# Side Chains at an Interface: A Nanobody and a Protein-Tyrosine-Phosphatase

The target was a protein-tyrosine-phosphatase from Endozoicomonadaceae.

Target sequence, possibly one domain of the protein: MIIRVLFVCLGNICRSPTAHGVFVKQIVDAGLSENIHVDSAGTSGWHKGSLPDSRSMEVALAKGYDLSFIRSRQVLLDDYRKQDLILAMDKENLETLRSQCPEEFQQKLGLFLSFVDSVSAREVPDPYYDGDENFEQVLSLIEDGGFALLKHLQKSHASGLCSFPMGA

Starting nanobody, numbered sequentially along the chain: EVQLAESGGGLVEPGGSLRLSCAASGRVLSILRMGWGRQAPGKQRELVATIYLEGNPFYVDSVKGRFTISRDNAKNTVYLQMNSLKPEDTAVYYCNARYLSLDRTLKESWGQGTQVTVSS

Predicted structure:
């Protein structure tokens, strides 16, 4: 059984491609490439077809995460059916997803950082208009989120359950 | 591999202006960042200005307000407009690029340098 995870932000150029590339490496390192499929998309199609932001790619590559296979795309209606978890970077992304998601799939939507027990803020900030130090902070937060998500999926796979933690 | 070709250096009086240019060539996936460093005699190379593919510039404090970096992505060319030049700006100026190679590895290239001399 393959678990399908979709990371979603606004433009699919900074936050969700970073989550995508980080989580792919975490899955590979855990030997779970046959069990988990990862994708990313944006609530907007403004950047469709673009590589991730150069700043995101640079900071990620410095830590060994390759984002260069990712091209920006907008969330499609078929994503709500095909994906098992649809993980928004922030509350604005989540609200947009909820407004477009068919009622029967609403339970798939949640905040990415809801999997992290120790984080009071459950949002990944948008670094697009900020300085370089914010991209590094965003990367570090995404790493924490990815590890927590991976642990959750490993427990859920063993039990046959795939659901959000309480409070998502 | 990226090759970098600088031009535009020369001798100028204090308060004068120069415009450096640097063209990048070679097969790459993307040139993420281009910029300029400089090395004065007996000193370490220091960063001067950089600009990302998306147009976001950075300047060291000593040149802020006097130098302007710009980039033509269609030509893979970076420019440094240097105004209000001072004797302490005298250095060899090196073009720099950080790029994603075809094998998806982050790499860095430096040019051979162009001399800028500011003296009366």
């Amino acid at each position: 059984m393959i678990i399908r995870v979709l990371f979603v932000c606004l433009g699919n150029i900074c936050r969700s491609p970073t989550a995508h590339g980080v989580f792919v490496k975490q899955i590979v390192d855990a030997g779970l490439s046959e069990n988990i499929h990862v994708d990313s998309a944006g609530t907007s199609g403004w950047h469709k077809g673009s590589l991730p932001d150069s700043r995101s790619m640079e900071v990620a590559l410095a830590k060994g995460y390759d984002l260069s296979f990712i091209r920006s795309r907008q969330v499609l209606l078929d994503d709500y059916r095909k994906q098992d978890l649809i993980l928004a970077m922030d509350k604005e992304n989540l609200e947009t997803l909820r407004s477009q998601c068919p009622e029967e799939f609403q339970q798939k939507l949640g905040l990415f950082l809801s999997f992290v027990d120790s984080v009071s803020a459950r949002e990944v900030p948008d670094p697009y208009y900020d300085g370089d130090e914010n991209f590094e902070q965003v990367l570090s937060l995404i790493e924490d989120g990815g590890f927590a998500l991976l642990k959750h999926l490993q427990k859920s796979h063993a039990s046959g359950l795939c659901s959000f933690p309480m409070g998502a | 591999e990226v090759q970098l070709a600088e031009s535009g250096g020369g001798l100028v009086e204090p308060g004068g202006s120069l415009r450096l240019s640097c063209a990048a060539s070679g097969r790459v996936l993307s040139i993420l960042r281009m910029g300029w460093g400089r090395q004065a005699p007996g000193k370490q190379r220091e960063l001067v200005a950089t600009i990302y593919l998306e147009g976001n510039p950075f300047y060291v404090d000593s040149v802020k307000g006097r130098f302007t970096i710009s980039r033509d992505n269609a030509k893979n060319t970076v420019y440094l407009q240097m105004n209000s030049l001072k004797p302490e700006d005298t250095a060899v100026y090196y073009c720099n690029a950080r790029y994603l190679s075809l094998d998806r590895t982050l790499k860095e290239s430096w040019g051979q340098g162009t001399q800028v001399t500011v003296s009366s």

Every structure and binding outcome described here was computed, not measured, and would need confirmation at the bench.

## L100I

Grafting L100I onto the incumbent, at this point the starting nanobody, was predicted to improve its grip on the target. Position 100 lies in CDR3. The model could not place the starting nanobody reliably, so the old contacts of Leu100 are unknown. In the mutant, Ile100 rested against the target's Met57 and Leu61. Both side chains are greasy and equal in size, so the gain may reflect a better fit of shape, though the contacts cannot confirm this. The mutant became the incumbent.

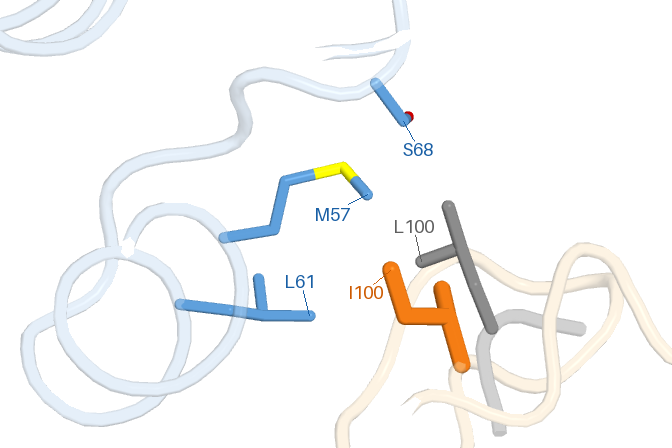
L100I in close-up, with the old side chain in gray, the new one in orange and target residues Met57, Leu61 and Ser68 in blue. Each close-up shows one of several predicted models, with close polar atoms joined by dashes; the text follows the consensus of the predictions, so the two can differ.

## L32M and N56G

Together, L32M in CDR1 and N56G in CDR2 were predicted to render the binder far less potent than the incumbent. Leu32 had packed against the target's Ser54, Met57 and Glu58, while Asn56 had only grazed Arg55. The double mutant had no reliable predicted pose, so its new contacts cannot be read. Glycine removes a side chain and may loosen the loop, but the pair does not show which replacement did the harm. The incumbent stood.

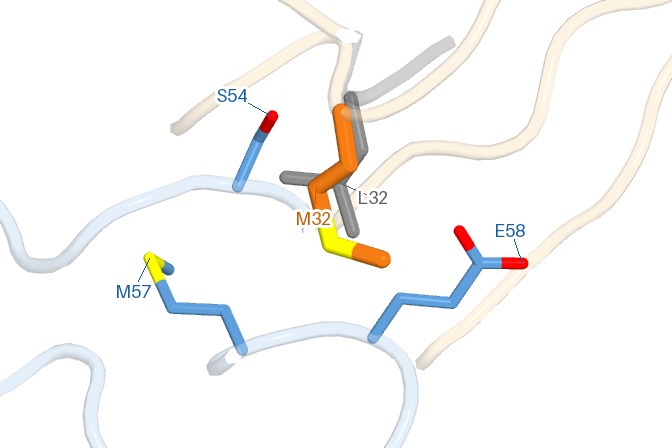
L32M in close-up, with target residues Ser54, Met57 and Glu58.

## L53R

The L53R change, in CDR2, seemed to help, according to the prediction. Leu53 had made only slight contact with the target's Ser54. Arg53 lay against Leu51 and Ser54, and hydrogen-bonded to Ser54 and to the backbone of Pro52. Arginine is long and polar, so it could probably use hydrogen-bonding groups that leucine cannot. This mutant became the new incumbent.

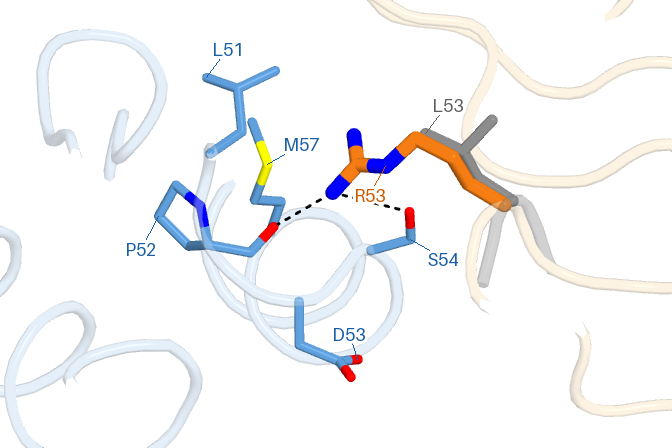
L53R in close-up, with target residues Leu51, Pro52, Asp53, Ser54 and Met57.

## L106F

Grafting L106F, in CDR3, onto the incumbent was predicted to loosen its grip on the target. Leu106 had packed against the target's Leu61, and Phe106 did the same. Elsewhere, the binder's Arg53 lost its packing against Leu51. The larger aromatic ring may have fitted less comfortably in the space leucine had filled. The incumbent was kept.

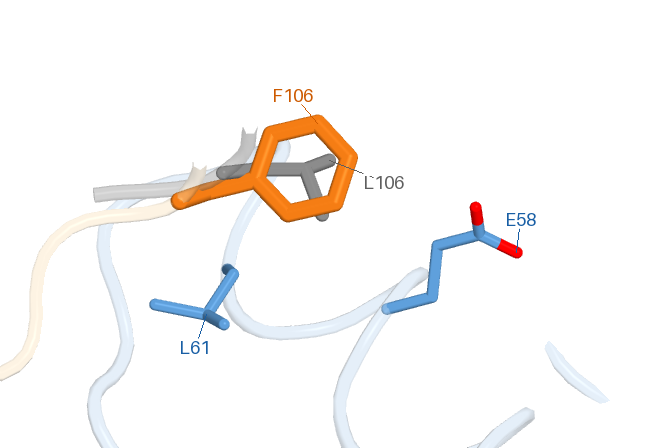
L106F in close-up, with target residues Glu58 and Leu61.

## N56I

The N56I mutant, altered in CDR2, was predicted to be about as potent as the incumbent. Asn56 had grazed the target's Arg55, whereas Ile56 packed against it. The binder's Arg33 also gained a salt bridge with the target's Glu58. The contacts do not explain why these additions brought no predicted benefit. The incumbent was unchanged.

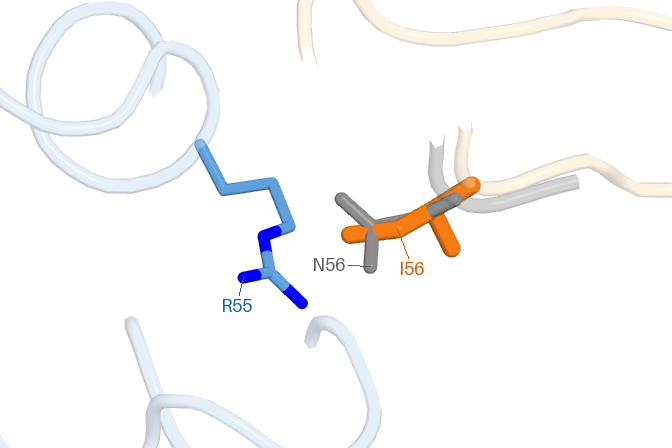
N56I in close-up, with target residue Arg55.

## L32H and Y52D

The combined L32H and Y52D changes, in CDR1 and CDR2, seemed to hurt badly in the prediction. Leu32 had packed against the target's Ser54, Met57 and Glu58. Tyr52 had covered Ser54, Arg55 and Glu58, with a hydrogen bond to Glu58. No dependable pose emerged for the double mutant. Aspartate would bring a negative charge towards Glu58, a likely source of repulsion, but the two effects cannot be separated. The incumbent remained.

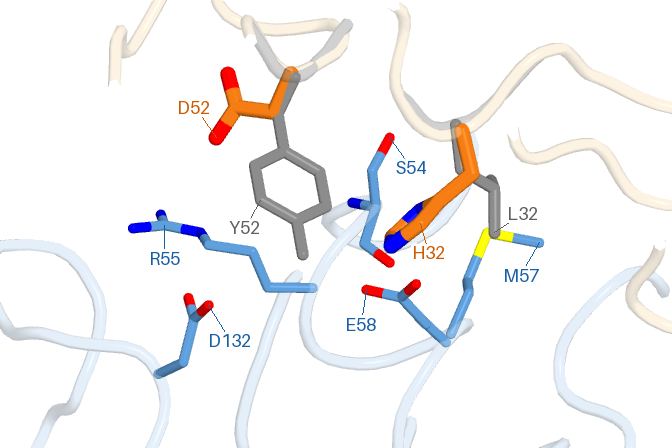
L32H and Y52D laid onto the earlier design's pose, with target residues Ser54, Arg55, Met57, Glu58 and Asp132.

## Y52F

Grafting Y52F onto the incumbent was predicted to loosen its grip on the target severely. This single replacement in CDR2 kept the aromatic ring and removed only the hydroxyl. Tyr52 had packed against the target's Ser54, Arg55 and Glu58 and hydrogen-bonded to Glu58. Phenylalanine cannot make that bond, which may account for the loss, although the mutant's own pose was too uncertain to inspect. The incumbent held its place.

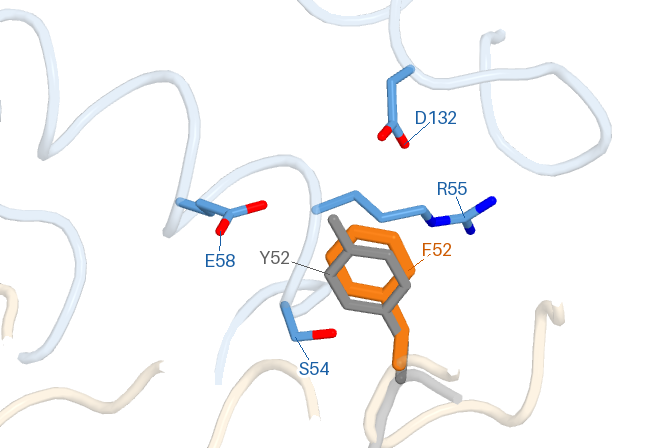
Y52F in close-up, with target residues Ser54, Arg55, Glu58 and Asp132.

## E54K and R104L

E54K in CDR2 and R104L in CDR3 were together predicted to render the binder far less potent than the incumbent. Glu54 had sat close to the like-charged Asp53 of the target, yet it packed there and against Ser54, and hydrogen-bonded to Ser54's side chain and backbone. Arg104 had formed a salt bridge with Asp66 and a hydrogen bond with Ser68. The double mutant could not be placed with confidence. Leucine carries no charge to pair with Asp66, a plausible part of the loss, but the share of each replacement is unknown. The incumbent stayed.

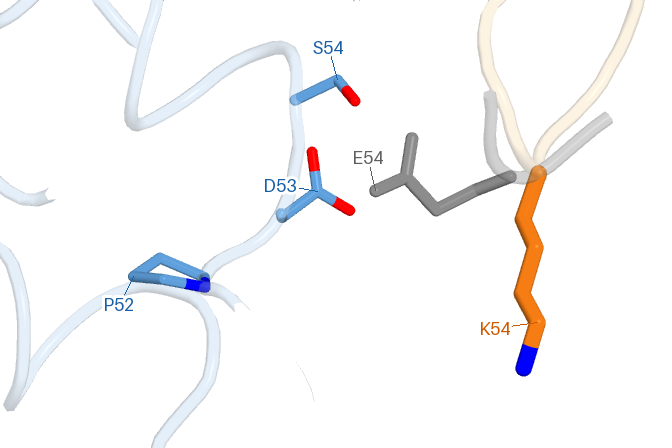
E54K laid onto the earlier design's pose, with target residues Pro52, Asp53 and Ser54.

## R104Q

The R104Q change, in CDR3, seemed to hurt, according to the prediction. Arg104 had held the target's Asp66 through a salt bridge and Ser68 through a hydrogen bond. Gln104 made only glancing contact with Leu61, Asp66 and Ser68. Glutamine is polar but neutral, so the lost charge pairing probably mattered. The incumbent was retained.

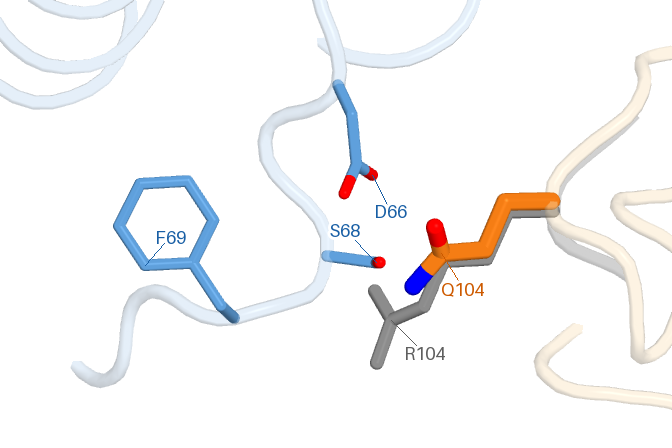
R104Q in close-up, with target residues Asp66, Ser68 and Phe69.

## V28P, S30V, R53I and R98K

Grafting V28P and S30V in CDR1, R53I in CDR2 and R98K in CDR3 onto the incumbent was predicted to loosen its grip drastically. Val28 had made no steady contact with the target, and Ser30 had only brushed Leu51. Arg53 had packed against Leu51 and Ser54 and hydrogen-bonded to Ser54 and the backbone of Pro52, while Arg98 had formed a salt bridge with Glu58. The quadruple mutant gave no trustworthy pose. Isoleucine cannot replace arginine's hydrogen bonds, a likely contributor, but nothing here isolates it. The incumbent survived.

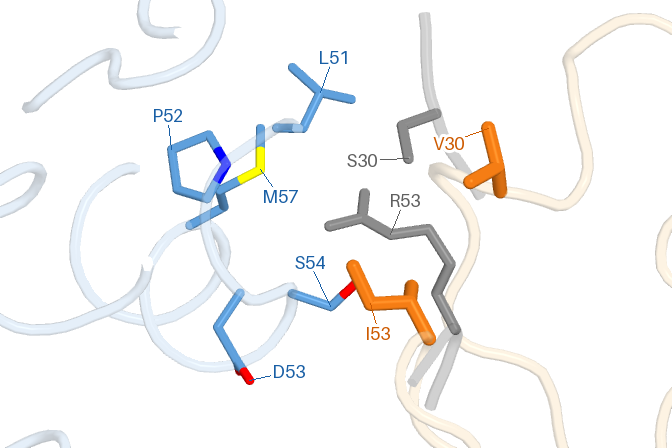
S30V and R53I laid onto the earlier design's pose, with target residues Leu51, Pro52, Asp53, Ser54 and Met57.

## S30V and N56I

S30V in CDR1 and N56I in CDR2 were together predicted to render the binder more potent than the incumbent. Val30 packed against the target's Leu51, which Ser30 had merely brushed; Ile56, like Asn56, only grazed Arg55. Elsewhere, Arg33 gained a salt bridge with Glu58, Leu106 reached Ala62, and Tyr52 exchanged its hydrogen bond to Glu58 for one to Asp132. Arg53 lost its packing against Ser54. N56I alone had made no difference on this same incumbent, so the gain probably came from S30V, whose greasy side chain suits Leu51, or from the pair acting together. The double mutant became the incumbent.

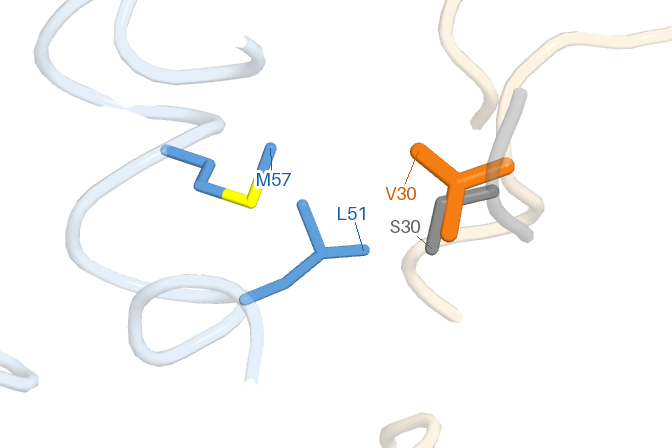
S30V in close-up, with target residues Leu51 and Met57.

## L29N, L32R, R53F and R104Y

The joint L29N, L32R, R53F and R104Y change, spanning all three CDRs, seemed to hurt greatly in the prediction. Leu29 had only brushed the target's Ser68, but Leu32 had packed against Ser54, Met57 and Glu58. Arg53 had packed against Leu51 and hydrogen-bonded to Ser54 and Pro52's backbone; Arg104 had engaged Asp66 and Ser68. No reliable pose was found for the mutant. Phenylalanine and tyrosine lack arginine's positive charge, which may have contributed, though four replacements at once allow no firm assignment. The incumbent stood.

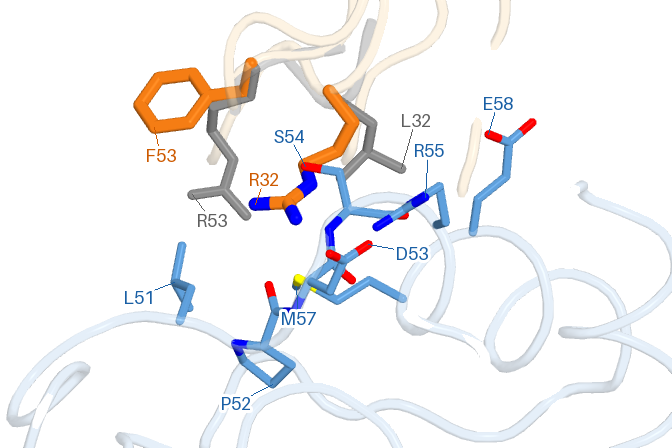
L32R and R53F laid onto the earlier design's pose, with target residues Leu51, Pro52, Asp53, Ser54, Arg55, Met57 and Glu58.

## L106F, on the newer incumbent

Grafting L106F onto this incumbent was predicted to loosen its grip on the target greatly. Leu106 now packed against the target's Glu58, Leu61 and Ala62, but Phe106 kept only Leu61. Arg53 again lost its packing against Leu51. Tyr52 regained a hydrogen bond to Glu58 and Ile56 packed against Arg55, evidently without compensating. As before, the ring's bulk may have been poorly accommodated. The incumbent was kept.

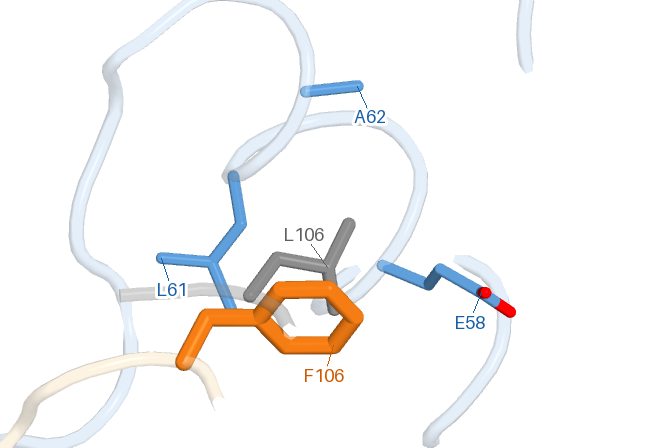
L106F in close-up on the newer incumbent, with target residues Glu58, Leu61 and Ala62.

## L32M and R98F

L32M in CDR1 and R98F in CDR3 were together predicted to render the binder far less potent than the incumbent. Leu32 had packed against the target's Ser54, Met57 and Glu58, and Arg98 had both packed against Glu58 and formed a salt bridge with it. The mutant had no dependable pose. Phenylalanine cannot pair with Glu58's charge, but the loss cannot be divided between the two positions. The incumbent remained.

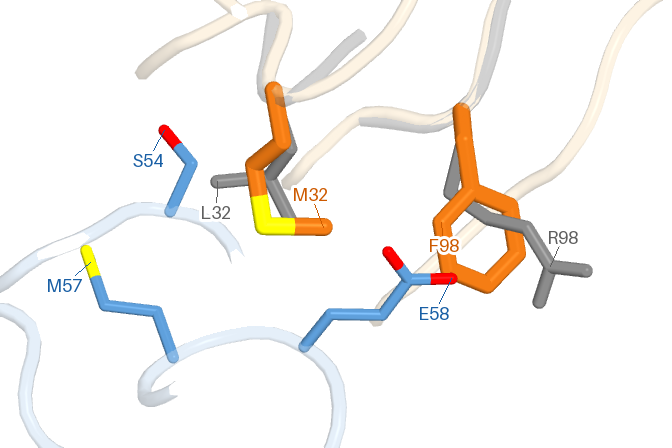
L32M and R98F laid onto the earlier design's pose, with target residues Ser54, Met57 and Glu58.

## L29F

The L29F change, in CDR1, seemed to do nothing appreciable, according to the prediction. Leu29 had brushed the target's Ser68; Phe29 packed against both Ser68 and Leu51. Meanwhile, two salt bridges vanished: Arg33 with Glu58, and Arg104 with Asp66. The added aromatic packing may have been offset by these lost charge pairs. The incumbent was unchanged.

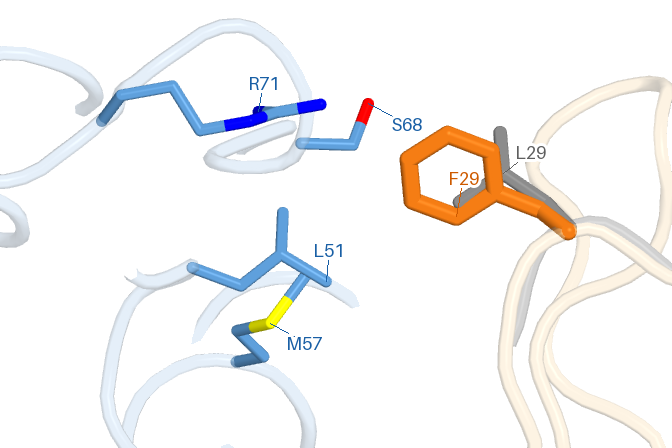
L29F in close-up, with target residues Leu51, Met57, Ser68 and Arg71.

## R98T

Grafting R98T, in CDR3, onto the incumbent was predicted to leave its grip on the target essentially unchanged. Arg98 had packed against the target's Glu58 and formed a salt bridge with it, whereas Thr98 only grazed it. The binder's Arg33 also paired with Glu58 in the incumbent, which may have made the second positive charge dispensable. The incumbent stayed.

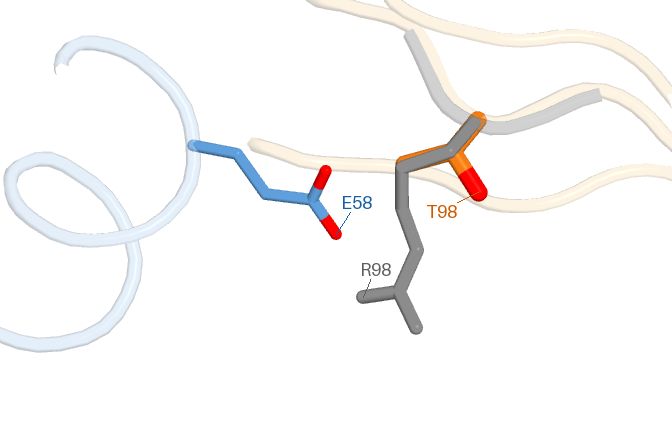
R98T in close-up, with target residue Glu58.

## F58R, R98K, S101T and T105R

F58R in CDR2, with R98K, S101T and T105R in CDR3, was predicted to render the binder more potent than the incumbent. Phe58 had made no steady contact with the target; Arg58 formed a salt bridge with Asp132, despite lying near the like-charged Arg55. Lys98 preserved Arg98's packing and salt bridge with Glu58. Thr101, like Ser101, had no steady contact, and Arg105 only grazed Leu61, as Thr105 had. The new opposite-charge pair at Asp132 is the clearest candidate for the gain, but the four replacements were not separated. This mutant became the incumbent.

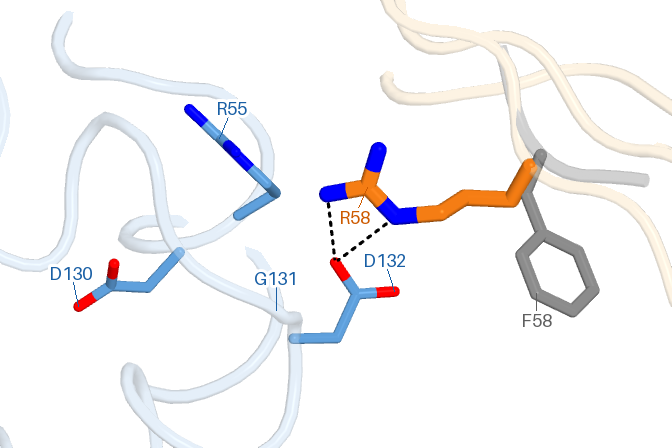
F58R in close-up, with target residues Arg55, Asp130, Gly131 and Asp132.

## D103E

The D103E change, in CDR3, seemed to do nothing appreciable in the prediction. Neither Asp103 nor Glu103 made steady contact with the target. The replacement also preserved the negative charge, so a neutral result is unsurprising. The incumbent was left as it was.

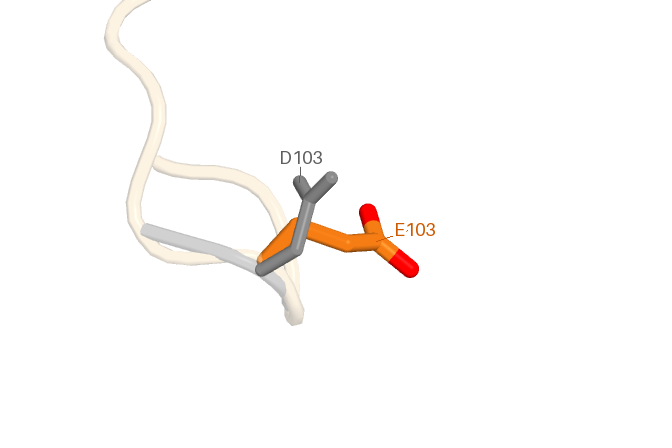
D103E in close-up, with no target residue near enough to be drawn.

## The final design

The best design overall was therefore the mutant carrying F58R, R98K, S101T and T105R on top of L100I, L53R, S30V and N56I. It was predicted to bind far better than the starting nanobody, with a confidently modelled interface.

Final sequence: EVQLAESGGGLVEPGGSLRLSCAASGRVLVILRMGWGRQAPGKQRELVATIYREGIPRYVDSVKGRFTISRDNAKNTVYLQMNSLKPEDTAVYYCNAKYITLDRRLKESWGQGTQVTVSS

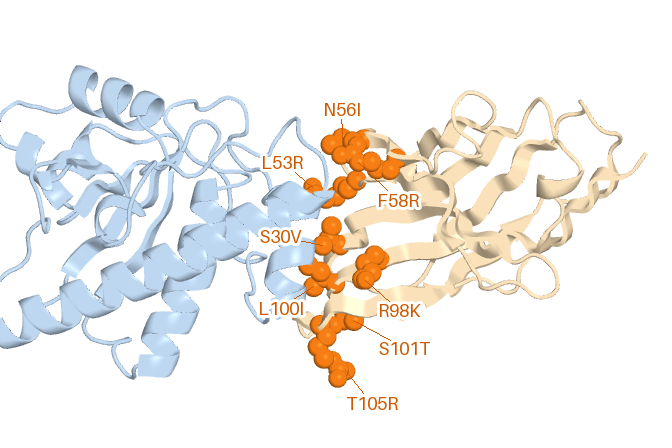
The whole final complex, with the target in pale blue, the binder in pale orange and the side chains that differ from the start as orange spheres.

## What this target wants from a binder

The predictions favor a binder that combines greasy contacts with well-placed polar and charged ones. For the target's Leu51, Met57, Leu61 and Ala62, they favor compact aliphatic side chains: valine at 30, leucine at 32, isoleucine at 100 and leucine at 106. Phenylalanine at 106 fared worse on two incumbents. Every replacement of Leu32 failed, but always in company, so its importance is likely rather than proven.

Around that patch, the predictions favor tyrosine at 52, whose hydroxyl appears essential, and arginine at 53, which reaches Ser54 and the backbone of Pro52. Arginine at 104 suits Asp66 and Ser68, and neutral glutamine was a poor substitute. Arginine at 58 looks useful opposite Asp132, though it was tested only within a group. Glu54 is well connected to Ser54, but its one replacement was paired with the loss of Arg104. Arg33, never varied, offers a positive charge to Glu58, and position 98 tolerated even threonine.

The predictions therefore advise against extra bulk at 106, loss of the hydroxyl at 52 and loss of the positive charge at 104. They also counsel caution in counting contacts: isoleucine at 56 and phenylalanine at 29 each added packing without any predicted gain.